The target is a tetratricopeptide repeat domain protein from Aquificota.

Target sequence: MSDRIDMLKKALEKDPENPLGLYGLGMEYMKMGNFEDAIVYLKKYLSVYDDQGAGYRALAQCYVKLGDIEKAIEAYERGIEQAKKYKHASMEKEFSQEIEILKGKIGKN

Starting nanobody (VHH) binder, numbered sequentially along the chain: QWQLVESGGGLVQAGGSLRLSCTASGFTFINLAVGWYRQTAGNEREWVAFIIFGDTAVYADSVKGRFTISRDNAKNTVYLQMNSLKPEDTAVYYCAAFDFGSLPGKDYWGQGTPVTVSS

Predicted starting complex, target first:
């Protein structure tokens, strides 16, 4: 279970800010249901790589799983900014729809 | 259909060397983490050596300095050179390839090749 995380961490010892390693750790922690550690690595990935929207989607999904709907909405909003920048209209629409769903489930305030 | 085919296992004396090979068909190792696990009787599989991010080799502490992993993308093949073998290296060795960036990730496993290191 932790073997893939161990491998990725050893690879990151050689290249600590490698975006593939950081994103990969985020994905492996999400697969395990460890959304708190996934967020740590996804945030680091987003700090070192000009993500086009997929990383923000993953981050938002982690916040949804932890019940932090306000942070999930913020992550989707950052994803919309990137989708607009890279002209990903379908992703823009997807994130807008996810934000409306999240607002409707818990109320805006 | 995909396959991973291992070869190179066998019986060897302590201090000796073996070279394992693993060739993929039906898919390519490009963009996958690829490497080797081993399993001793009564234990869980443990990872041994992997190539990650194209060309970054990582090793379990127990084999570092004795084993070398390499790959030939044109032949879709990964190799494990095992030197200075010890009886505790006796195991079934499995080739594996992983996609770390997907949910759920696709895993590819070979059938295993036995290695026995005698005193």
């Amino acid at each position: 279970m932790s073997d893939r995380i161990d491998m990725l961490k050893k690879a990151l010892e050689k290249d600590p800010e490698n975006p593939l390693g950081l994103y990969g750790l985020g994905m492996e922690y999400m697969k395990m249901g460890n959304f708190e550690d996934a967020i740590v690595y996804l945030k680091k990935y987003l700090s070192v790589y000009d993500d086009q929207g997929a990383g923000y989607r993953a981050l938002a999904q982690c916040y949804v799983k932890l019940g932090d709907i306000e942070k999930a909405i913020e992550a989707y909003e950052r994803g919309i900014e990137q989708a607009k920048k890279y002209k990903h209209a379908s992703m823009e629409k997807e994130f807008s729809q996810e934000i409306e769903i999240l607002k409707g489930k818990i109320g805006k305030n | 259909q995909w396959q991973l085919v291992e070869s190179g296992g066998g019986l060897v004396q302590a201090g000796g060397s073996l070279r394992l090979s693993c060739t993929a068909s039906g898919f390519t190792f490009i963009n996958l983490a690829v490497g080797w696990y081993r399993q001793t009787a009564g234990n869980e599989r443990e990872w041994v050596a992997f190539i990650i991010f194209g060309d970054t080799a990582v090793y379990a502490d127990s084999v570092k300095g004795r084993f070398t992993i390499s790959r030939d993308n044109a032949k879709n093949t990964v190799y494990l050179q095992m030197n200075s073998l010890k009886p505790e290296d006796t195991a079934v060795y499995y080739c594996a390839a992983f996609d770390f960036g997907s949910l759920p990730g696709k895993d590819y496993w070979g059938q295993g090749t036995p290695v026995t290191v005698s005193s």

All structures and binding outcomes here were predicted by a model, and none was measured in an experiment.

## Mutant 1: Gly101 to Trp

After Gly101 in CDR3 was changed to Trp, the binder was predicted to hold the target more tightly than the starting design did. Glycine, with no side chain, had only grazed the target's Tyr23. The indole lay against Leu20, Tyr23 and Tyr45 of the target, and covering that aliphatic and aromatic patch was the likely source of the gain.

The pose also shifted. In CDR2, Ile52 reached the target's Leu20, while Phe53 left the target's Leu8 and Ala11 for Pro19 and a backbone hydrogen bond to Asn18. This mutant became the template, the design on which further substitutions were made.

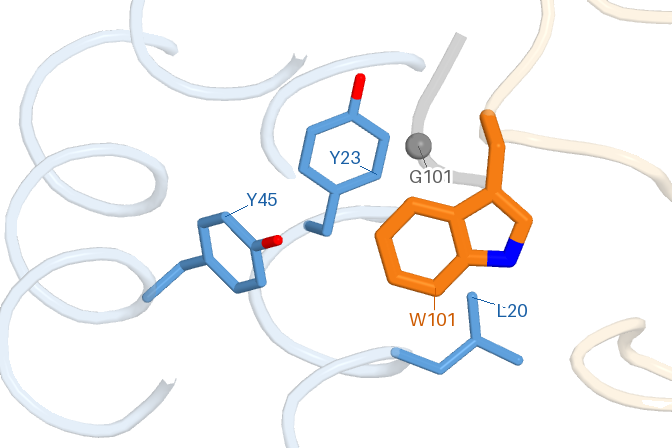
Gly101 to Trp near target Leu20, Tyr23 and Tyr45, with the old binder laid onto the new pose (old residue gray, new side chain orange, target residues blue). In every panel, a dashed line is a polar contact in that particular model; the text follows the consensus of the predictions, so the two can differ.

## Mutant 2: Phe100 to Arg, Trp101 to Asn

Two CDR3 substitutions were made, Phe100 to Arg and Trp101 to Asn, and the result was a steep decline in predicted binding. In the template, Phe100 rested among the target's Leu8, Leu20, Tyr23, Gly24, Met27 and Glu28, beside the patch covered by Trp101. The mutant could not be placed reliably, so its contacts were unknown. Presumably two polar side chains were poor replacements for rings on this largely nonpolar surface.

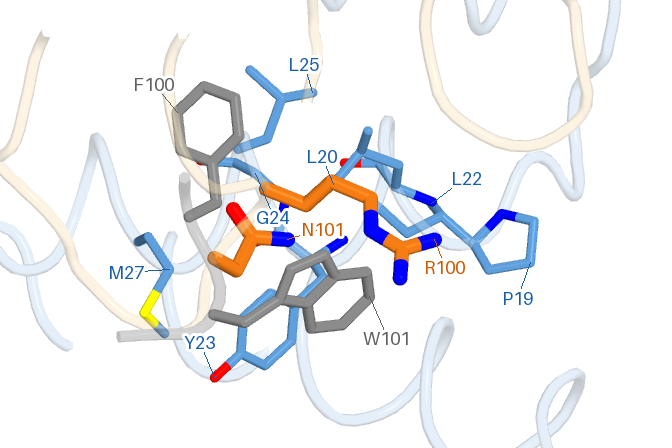
Phe100 to Arg and Trp101 to Asn, laid onto the template's pose near target Leu20, Tyr23, Gly24 and Met27.

## Mutant 3: Phe98 to Tyr, Trp101 to Val

According to the model, Phe98 to Tyr with Trp101 to Val likely diminished binding. Tyr98 kept contact with the target's Arg4, lost Met7, and hydrogen-bonded to Glu28 and Lys31. Val101 reached only Tyr23 of the target patch that tryptophan had covered, and CDR2 lost its contacts with the target's Asn18 and Pro19. The new hydrogen bonds apparently did not make up for these losses, and the template was kept.

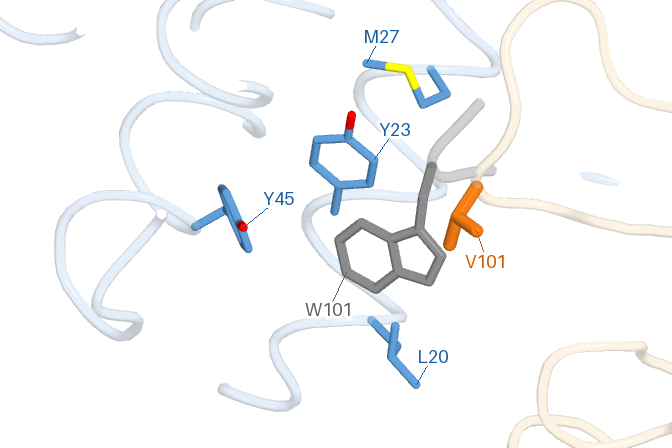
Trp101 to Val, with target Leu20, Tyr23, Met27 and Tyr45.

## Mutant 4: Ile52 to Leu, Phe100 to Tyr

For Ile52 to Leu with Phe100 to Tyr, the predicted outcome was a gain of affinity. Leu52 stayed on the target's Ala11 and Leu20 but released Met7, which the binder's Val58 picked up. Tyr100 kept a ring against the target helix bearing Tyr23, Gly24 and Met27, and added a hydrogen bond to Glu28. Tyrosine plausibly suited a nonpolar site with a carboxylate at its edge.

Elsewhere, the binder's Thr56 gained a hydrogen bond to the target's Asp15, while framework Tyr37 lost one to Asp3. Neither substitution could be credited alone, and both entered the template.

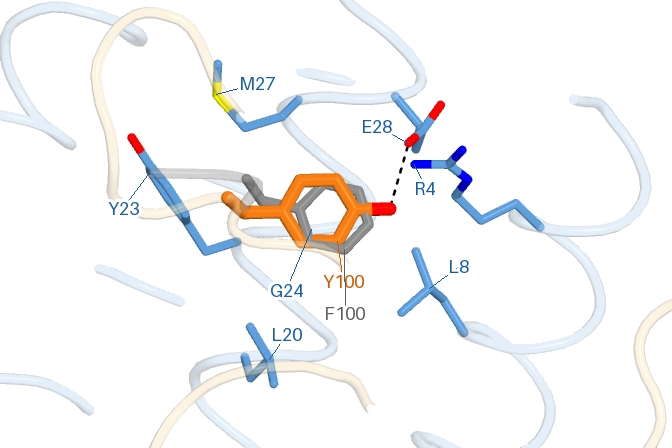
Phe100 to Tyr, with target Tyr23, Gly24, Met27 and Glu28.

## Mutant 5: Leu32 to Lys, Phe53 to Met

With Leu32 to Lys and Phe53 to Met introduced, the computed affinity rose. Position 32 in CDR1 only brushed the target's Leu20 before and after. Met53 did what phenylalanine had done, lying against the target's Pro19 and Leu20 with a backbone hydrogen bond to Asn18. The local contacts therefore did not explain the gain, although a new hydrogen bond from the binder's Trp101 to the target's Tyr45 may have contributed. Both substitutions were carried into the template.

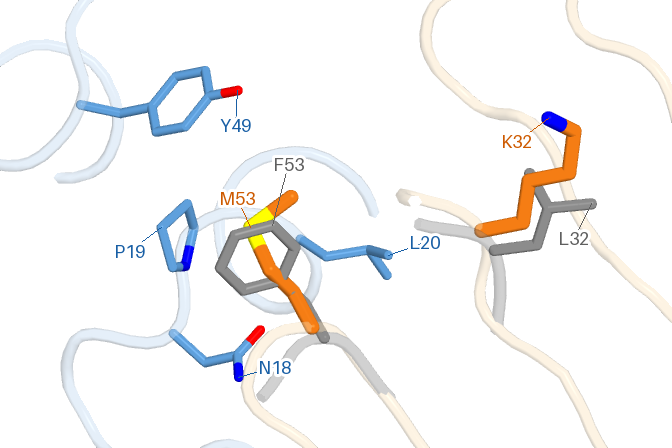
Phe53 to Met and Leu32 to Lys, with target Asn18, Pro19, Leu20 and Tyr49.

## Mutant 6: Phe50 to Trp

In the Phe50 to Trp mutant, predicted binding was diminished. Phe50 in CDR2 had sat against the target's Met7, and the larger indole reached Arg4 and Leu8 as well. However, the binder's framework Trp47 lost its hydrogen bonds to the target's Asp3 and Asp6. The extra bulk may have disturbed that neighboring fit, so the template kept phenylalanine.

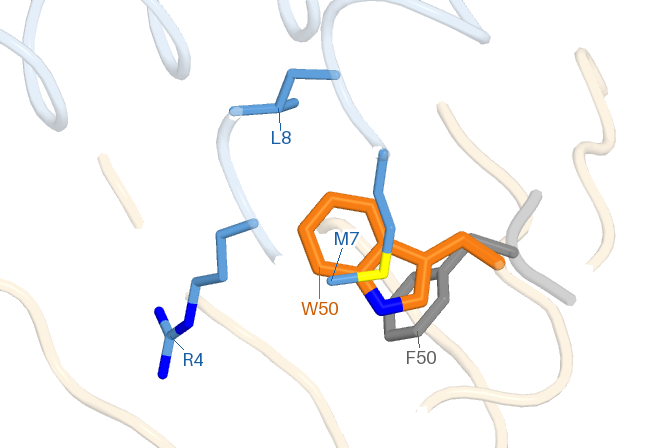
Phe50 to Trp, with target Arg4, Met7 and Leu8.

## Mutant 7: Ala33 to Gln, Phe98 to Trp

After Ala33 to Gln and Phe98 to Trp, the binder was expected to hold the target far more loosely than the template did. Gln33 in CDR1 kept alanine's contact with the target's Leu20 and extended to Met7, while Trp98 lost Met7 and retained only Arg4. A polar amide between two hydrophobic residues could have been costly, as could crowding from two larger side chains.

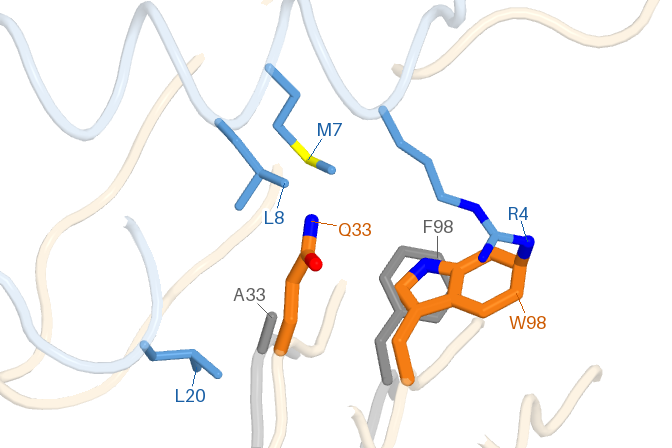
Ala33 to Gln and Phe98 to Trp, with target Arg4, Met7, Leu8 and Leu20.

## Mutant 8: Leu103 to Tyr

Leu103 in CDR3 was changed to Tyr, and the modelled outcome was essentially no change in binding. Leucine had only skimmed the target's Arg57, whereas tyrosine lay against it and hydrogen-bonded to Gln61. Polar contacts at an interface's rim compete with water, which may be why these brought no clear benefit. The template kept Leu103.

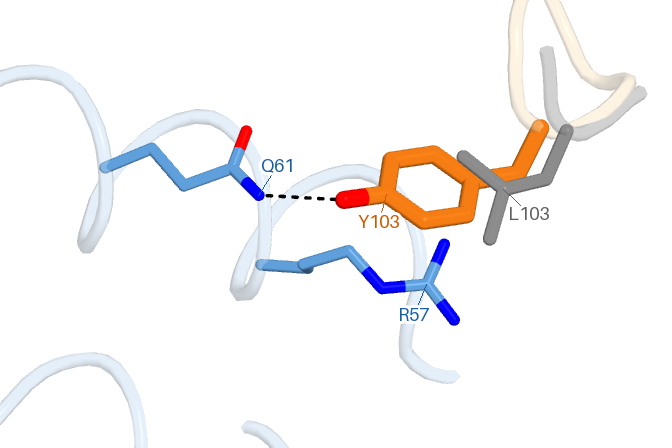
Leu103 to Tyr, with target Arg57 and Gln61.

## Mutant 9: Lys32 to His, Asp107 to Leu

The model indicated that Lys32 to His with Asp107 to Leu likely weakened binding severely. His32, like lysine, hardly met the target's Leu20. The clearer change was in CDR3, where Asp107 had formed a salt bridge with the target's Arg4 that uncharged leucine could not replace. Hydrogen bonds from the binder's Trp47 and Trp101 to the target's Asp3 and Tyr45, respectively, also disappeared. The lost charge pair was the likeliest cause, though it was not tested alone.

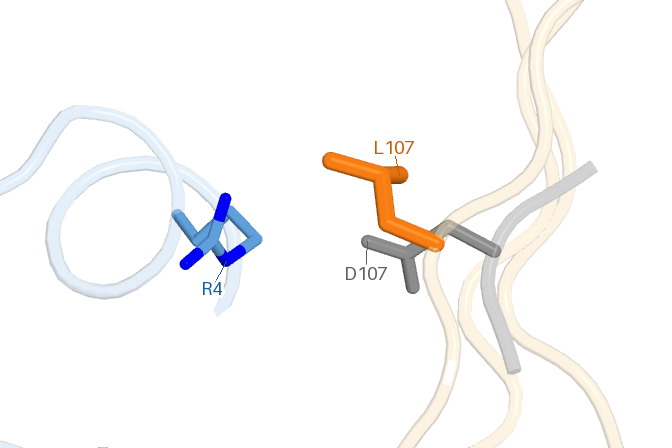
Asp107 to Leu, with target Arg4.

## Mutant 10: Met53 to Phe, Phe98 to Leu

For Met53 to Phe with Phe98 to Leu, the prediction was a loss of affinity. The restored Phe53 kept the same target partners, Asn18, Pro19 and Leu20. Leu98 still met the target's Arg4 but no longer reached Met7. That gap may have outweighed new contacts elsewhere, including those of the binder's Trp101 with the target's Pro19 and Tyr49, but the reversion at position 53 could also have mattered.

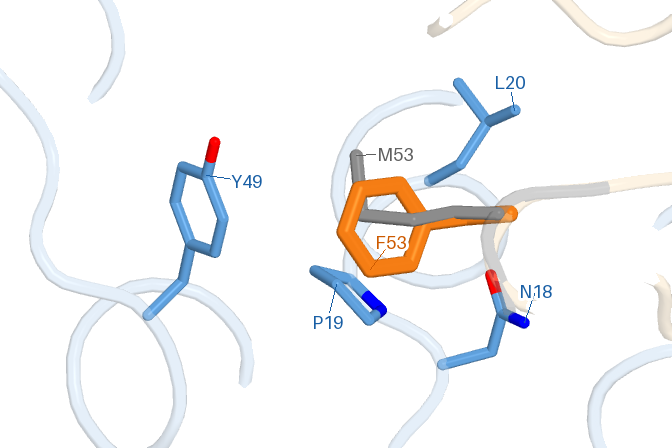
Met53 to Phe, with target Asn18, Pro19, Leu20 and Tyr49.

## Mutant 11: Phe50 to His, Val58 to Leu

With Phe50 to His and Val58 to Leu in place, the predicted affinity fell sharply. His50 still touched the target's Met7, but offered it a smaller, more polar ring. Leu58 kept the target's Met7 and Ala11 and added Lys14. Around them, the binder's Leu52 came off the target's Ala11, Phe98 came off Met7, and Thr56 lost its hydrogen bond to Asp15, suggesting a closely fitted region with little tolerance for reshaping.

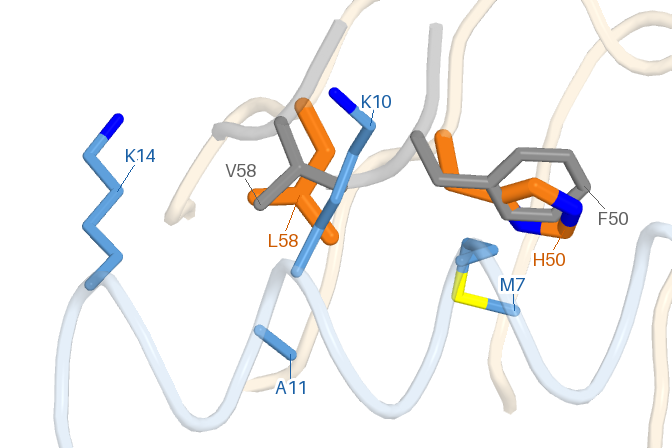
Val58 to Leu and Phe50 to His, with target Met7, Lys10, Ala11 and Lys14.

## Mutant 12: Tyr59 to Trp, Tyr100 to Phe

The mutant combining Tyr59 to Trp and Tyr100 to Phe showed reduced binding in the model. Position 59 made only glancing contact near the target's Lys10 with either ring. Phe100 touched more of the target than tyrosine had, adding Arg4, Leu8 and Leu20, but lacked the hydrogen bond to Glu28. Together with mutant 4, this pointed to a useful hydroxyl at position 100, although both comparisons included a second substitution.

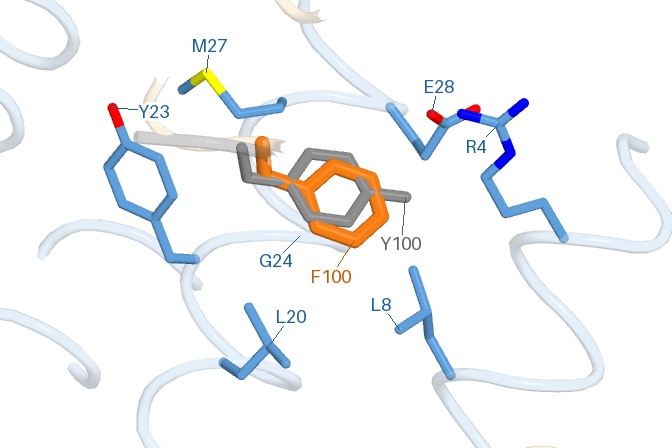
Tyr100 to Phe, with target Arg4, Leu8, Leu20, Tyr23, Met27 and Glu28.

## Mutant 13: Phe98 to Leu, Trp101 to Gly

After Phe98 to Leu and Trp101 to Gly, the binder's predicted grip was much looser than the template's. Leu98 again fell short of the target's Met7. Gly101 gave up the target's Leu20 and Tyr45, hydrogen bond included, and scarcely reached Tyr23 and Ala54. Since mutant 1 had isolated the advantage of tryptophan over glycine here, removing the indole probably accounted for a good part of the drop.

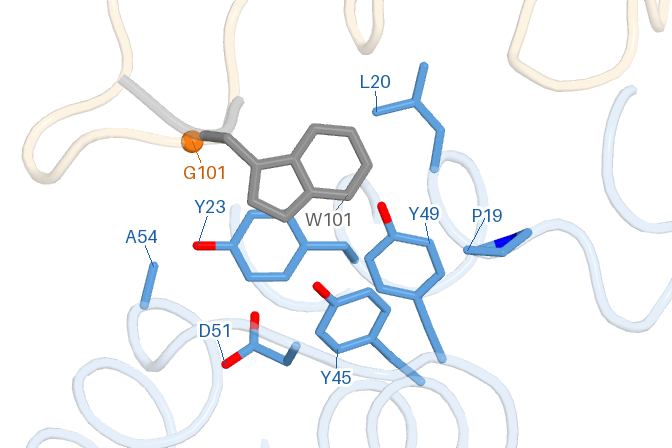
Trp101 to Gly, with target Leu20, Tyr23, Tyr45 and Ala54.

## Mutant 14: Phe50 to Asn, Tyr100 to Leu

The substitutions Phe50 to Asn and Tyr100 to Leu brought a large decline in computed binding. Asn50 stayed beside the target's Met7, though a small amide is generally a poor partner for methionine. Leu100 touched only the target's Leu20 and Gly24, abandoning Tyr23, Met27 and Glu28. The binder's Trp47 and Thr56 also lost hydrogen bonds, so removing both rings seemed to loosen the wider interface.

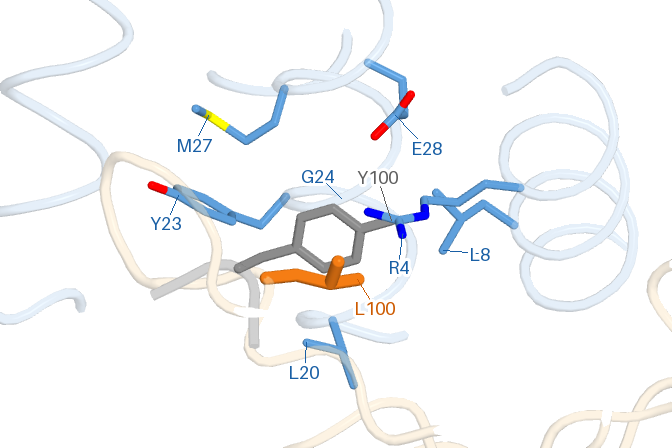
Tyr100 to Leu, with target Leu20, Tyr23, Gly24, Met27 and Glu28.

## Mutant 15: Ala57 to Tyr

Going by the model, Ala57 to Tyr likely had little effect on binding. This CDR2 residue hydrogen-bonded to the target's Lys14 through its backbone, and tyrosine preserved that bond. An interaction that needs no particular side chain would explain the tolerance. The template kept alanine.

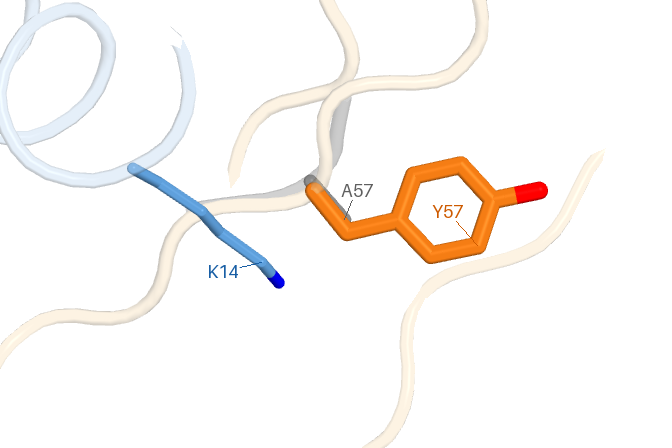
Ala57 to Tyr, with target Lys14.

## Mutant 16: Thr56 to Ile

For Thr56 to Ile, the predicted outcome was no appreciable change in affinity. Isoleucine stayed against the target's Lys14 and Asp15 but lost threonine's hydrogen bonds to Asp15 and Asn18. Either those bonds were worth little, or added nonpolar contact, such as the binder's Val58 meeting the target's Lys10, offset them. Threonine stayed in the template.

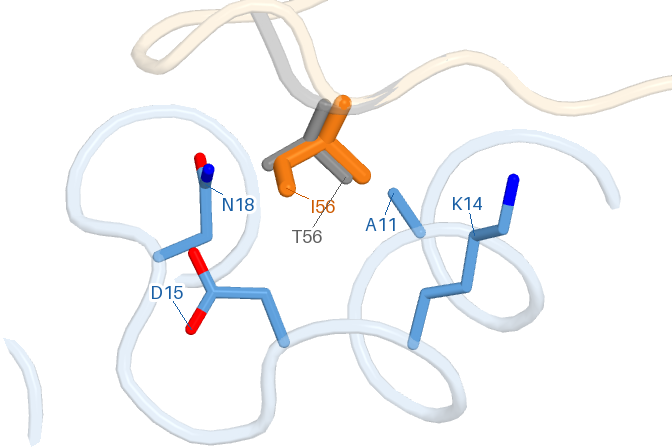
Thr56 to Ile, with target Ala11, Lys14, Asp15 and Asn18.

## Mutant 17: Ala57 to Glu, Trp101 to Arg

With Ala57 to Glu and Trp101 to Arg introduced, the modelled affinity dropped steeply. Glu57 retained the backbone hydrogen bond to the target's Lys14. Arg101 lost the indole's hold on the target's Leu20 and Tyr45 and made only faint contact with Tyr23 and Ala54. Because position 57 had tolerated tyrosine, the more probable cause was placing a flexible, charged side chain at the hydrophobic patch.

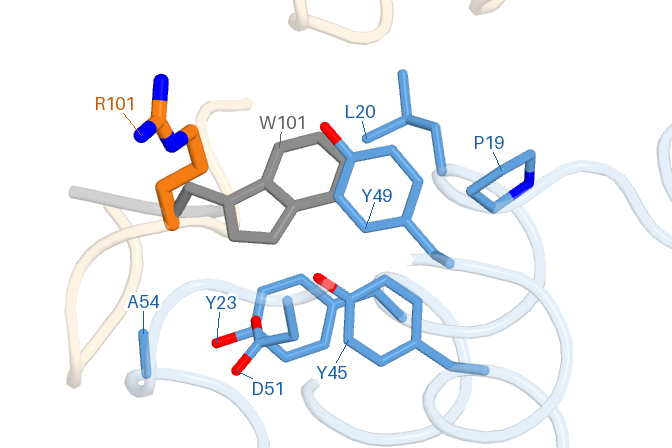
Trp101 to Arg, with target Leu20, Tyr23, Tyr45 and Ala54.

## What the predictions favored

The best design was mutant 5, predicted to bind far better than the start. It carried Leu32 to Lys, Ile52 to Leu, Phe53 to Met, Phe100 to Tyr and Gly101 to Trp, and its interface was modelled with confidence.

Final sequence: QWQLVESGGGLVQAGGSLRLSCTASGFTFINKAVGWYRQTAGNEREWVAFILMGDTAVYADSVKGRFTISRDNAKNTVYLQMNSLKPEDTAVYYCAAFDYWSLPGKDYWGQGTPVTVSS

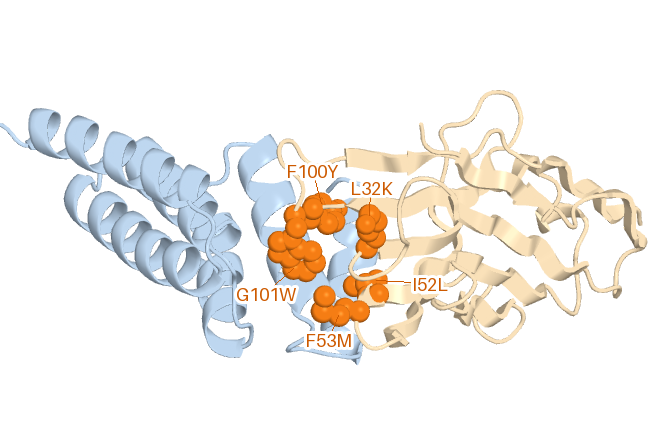
The final complex, with the target pale blue, the binder pale orange and side chains that differ from the start as orange spheres.

The predictions favored large aromatic side chains in CDR3. The firmest case was Trp101, covering the target's Leu20, Tyr23 and Tyr45; every design with Gly, Val, Asn or Arg there fared worse. Position 100 appeared to need a ring, preferably tyrosine for its hydrogen bond to the target's Glu28. Keeping Asp107 opposite the target's Arg4 was also favored, though both of these readings rested on paired substitutions.

Around the target's Met7, the preference was for phenylalanine at binder positions 50 and 98, alongside Trp47, Val58 and a small Ala33. Mutants that made either phenylalanine larger, smaller or more polar all lost predicted affinity. In the best design, nonpolar Leu52 and Met53 covered the target's Ala11, Pro19 and Leu20, while binder positions 56, 57 and 103 each accepted a substitution without benefit.

On these predictions, the things to avoid were polar side chains on the target's Met7 and Leu20 surfaces, extra bulk around Met7, and giving up a well-seated ring in exchange for more contacts elsewhere.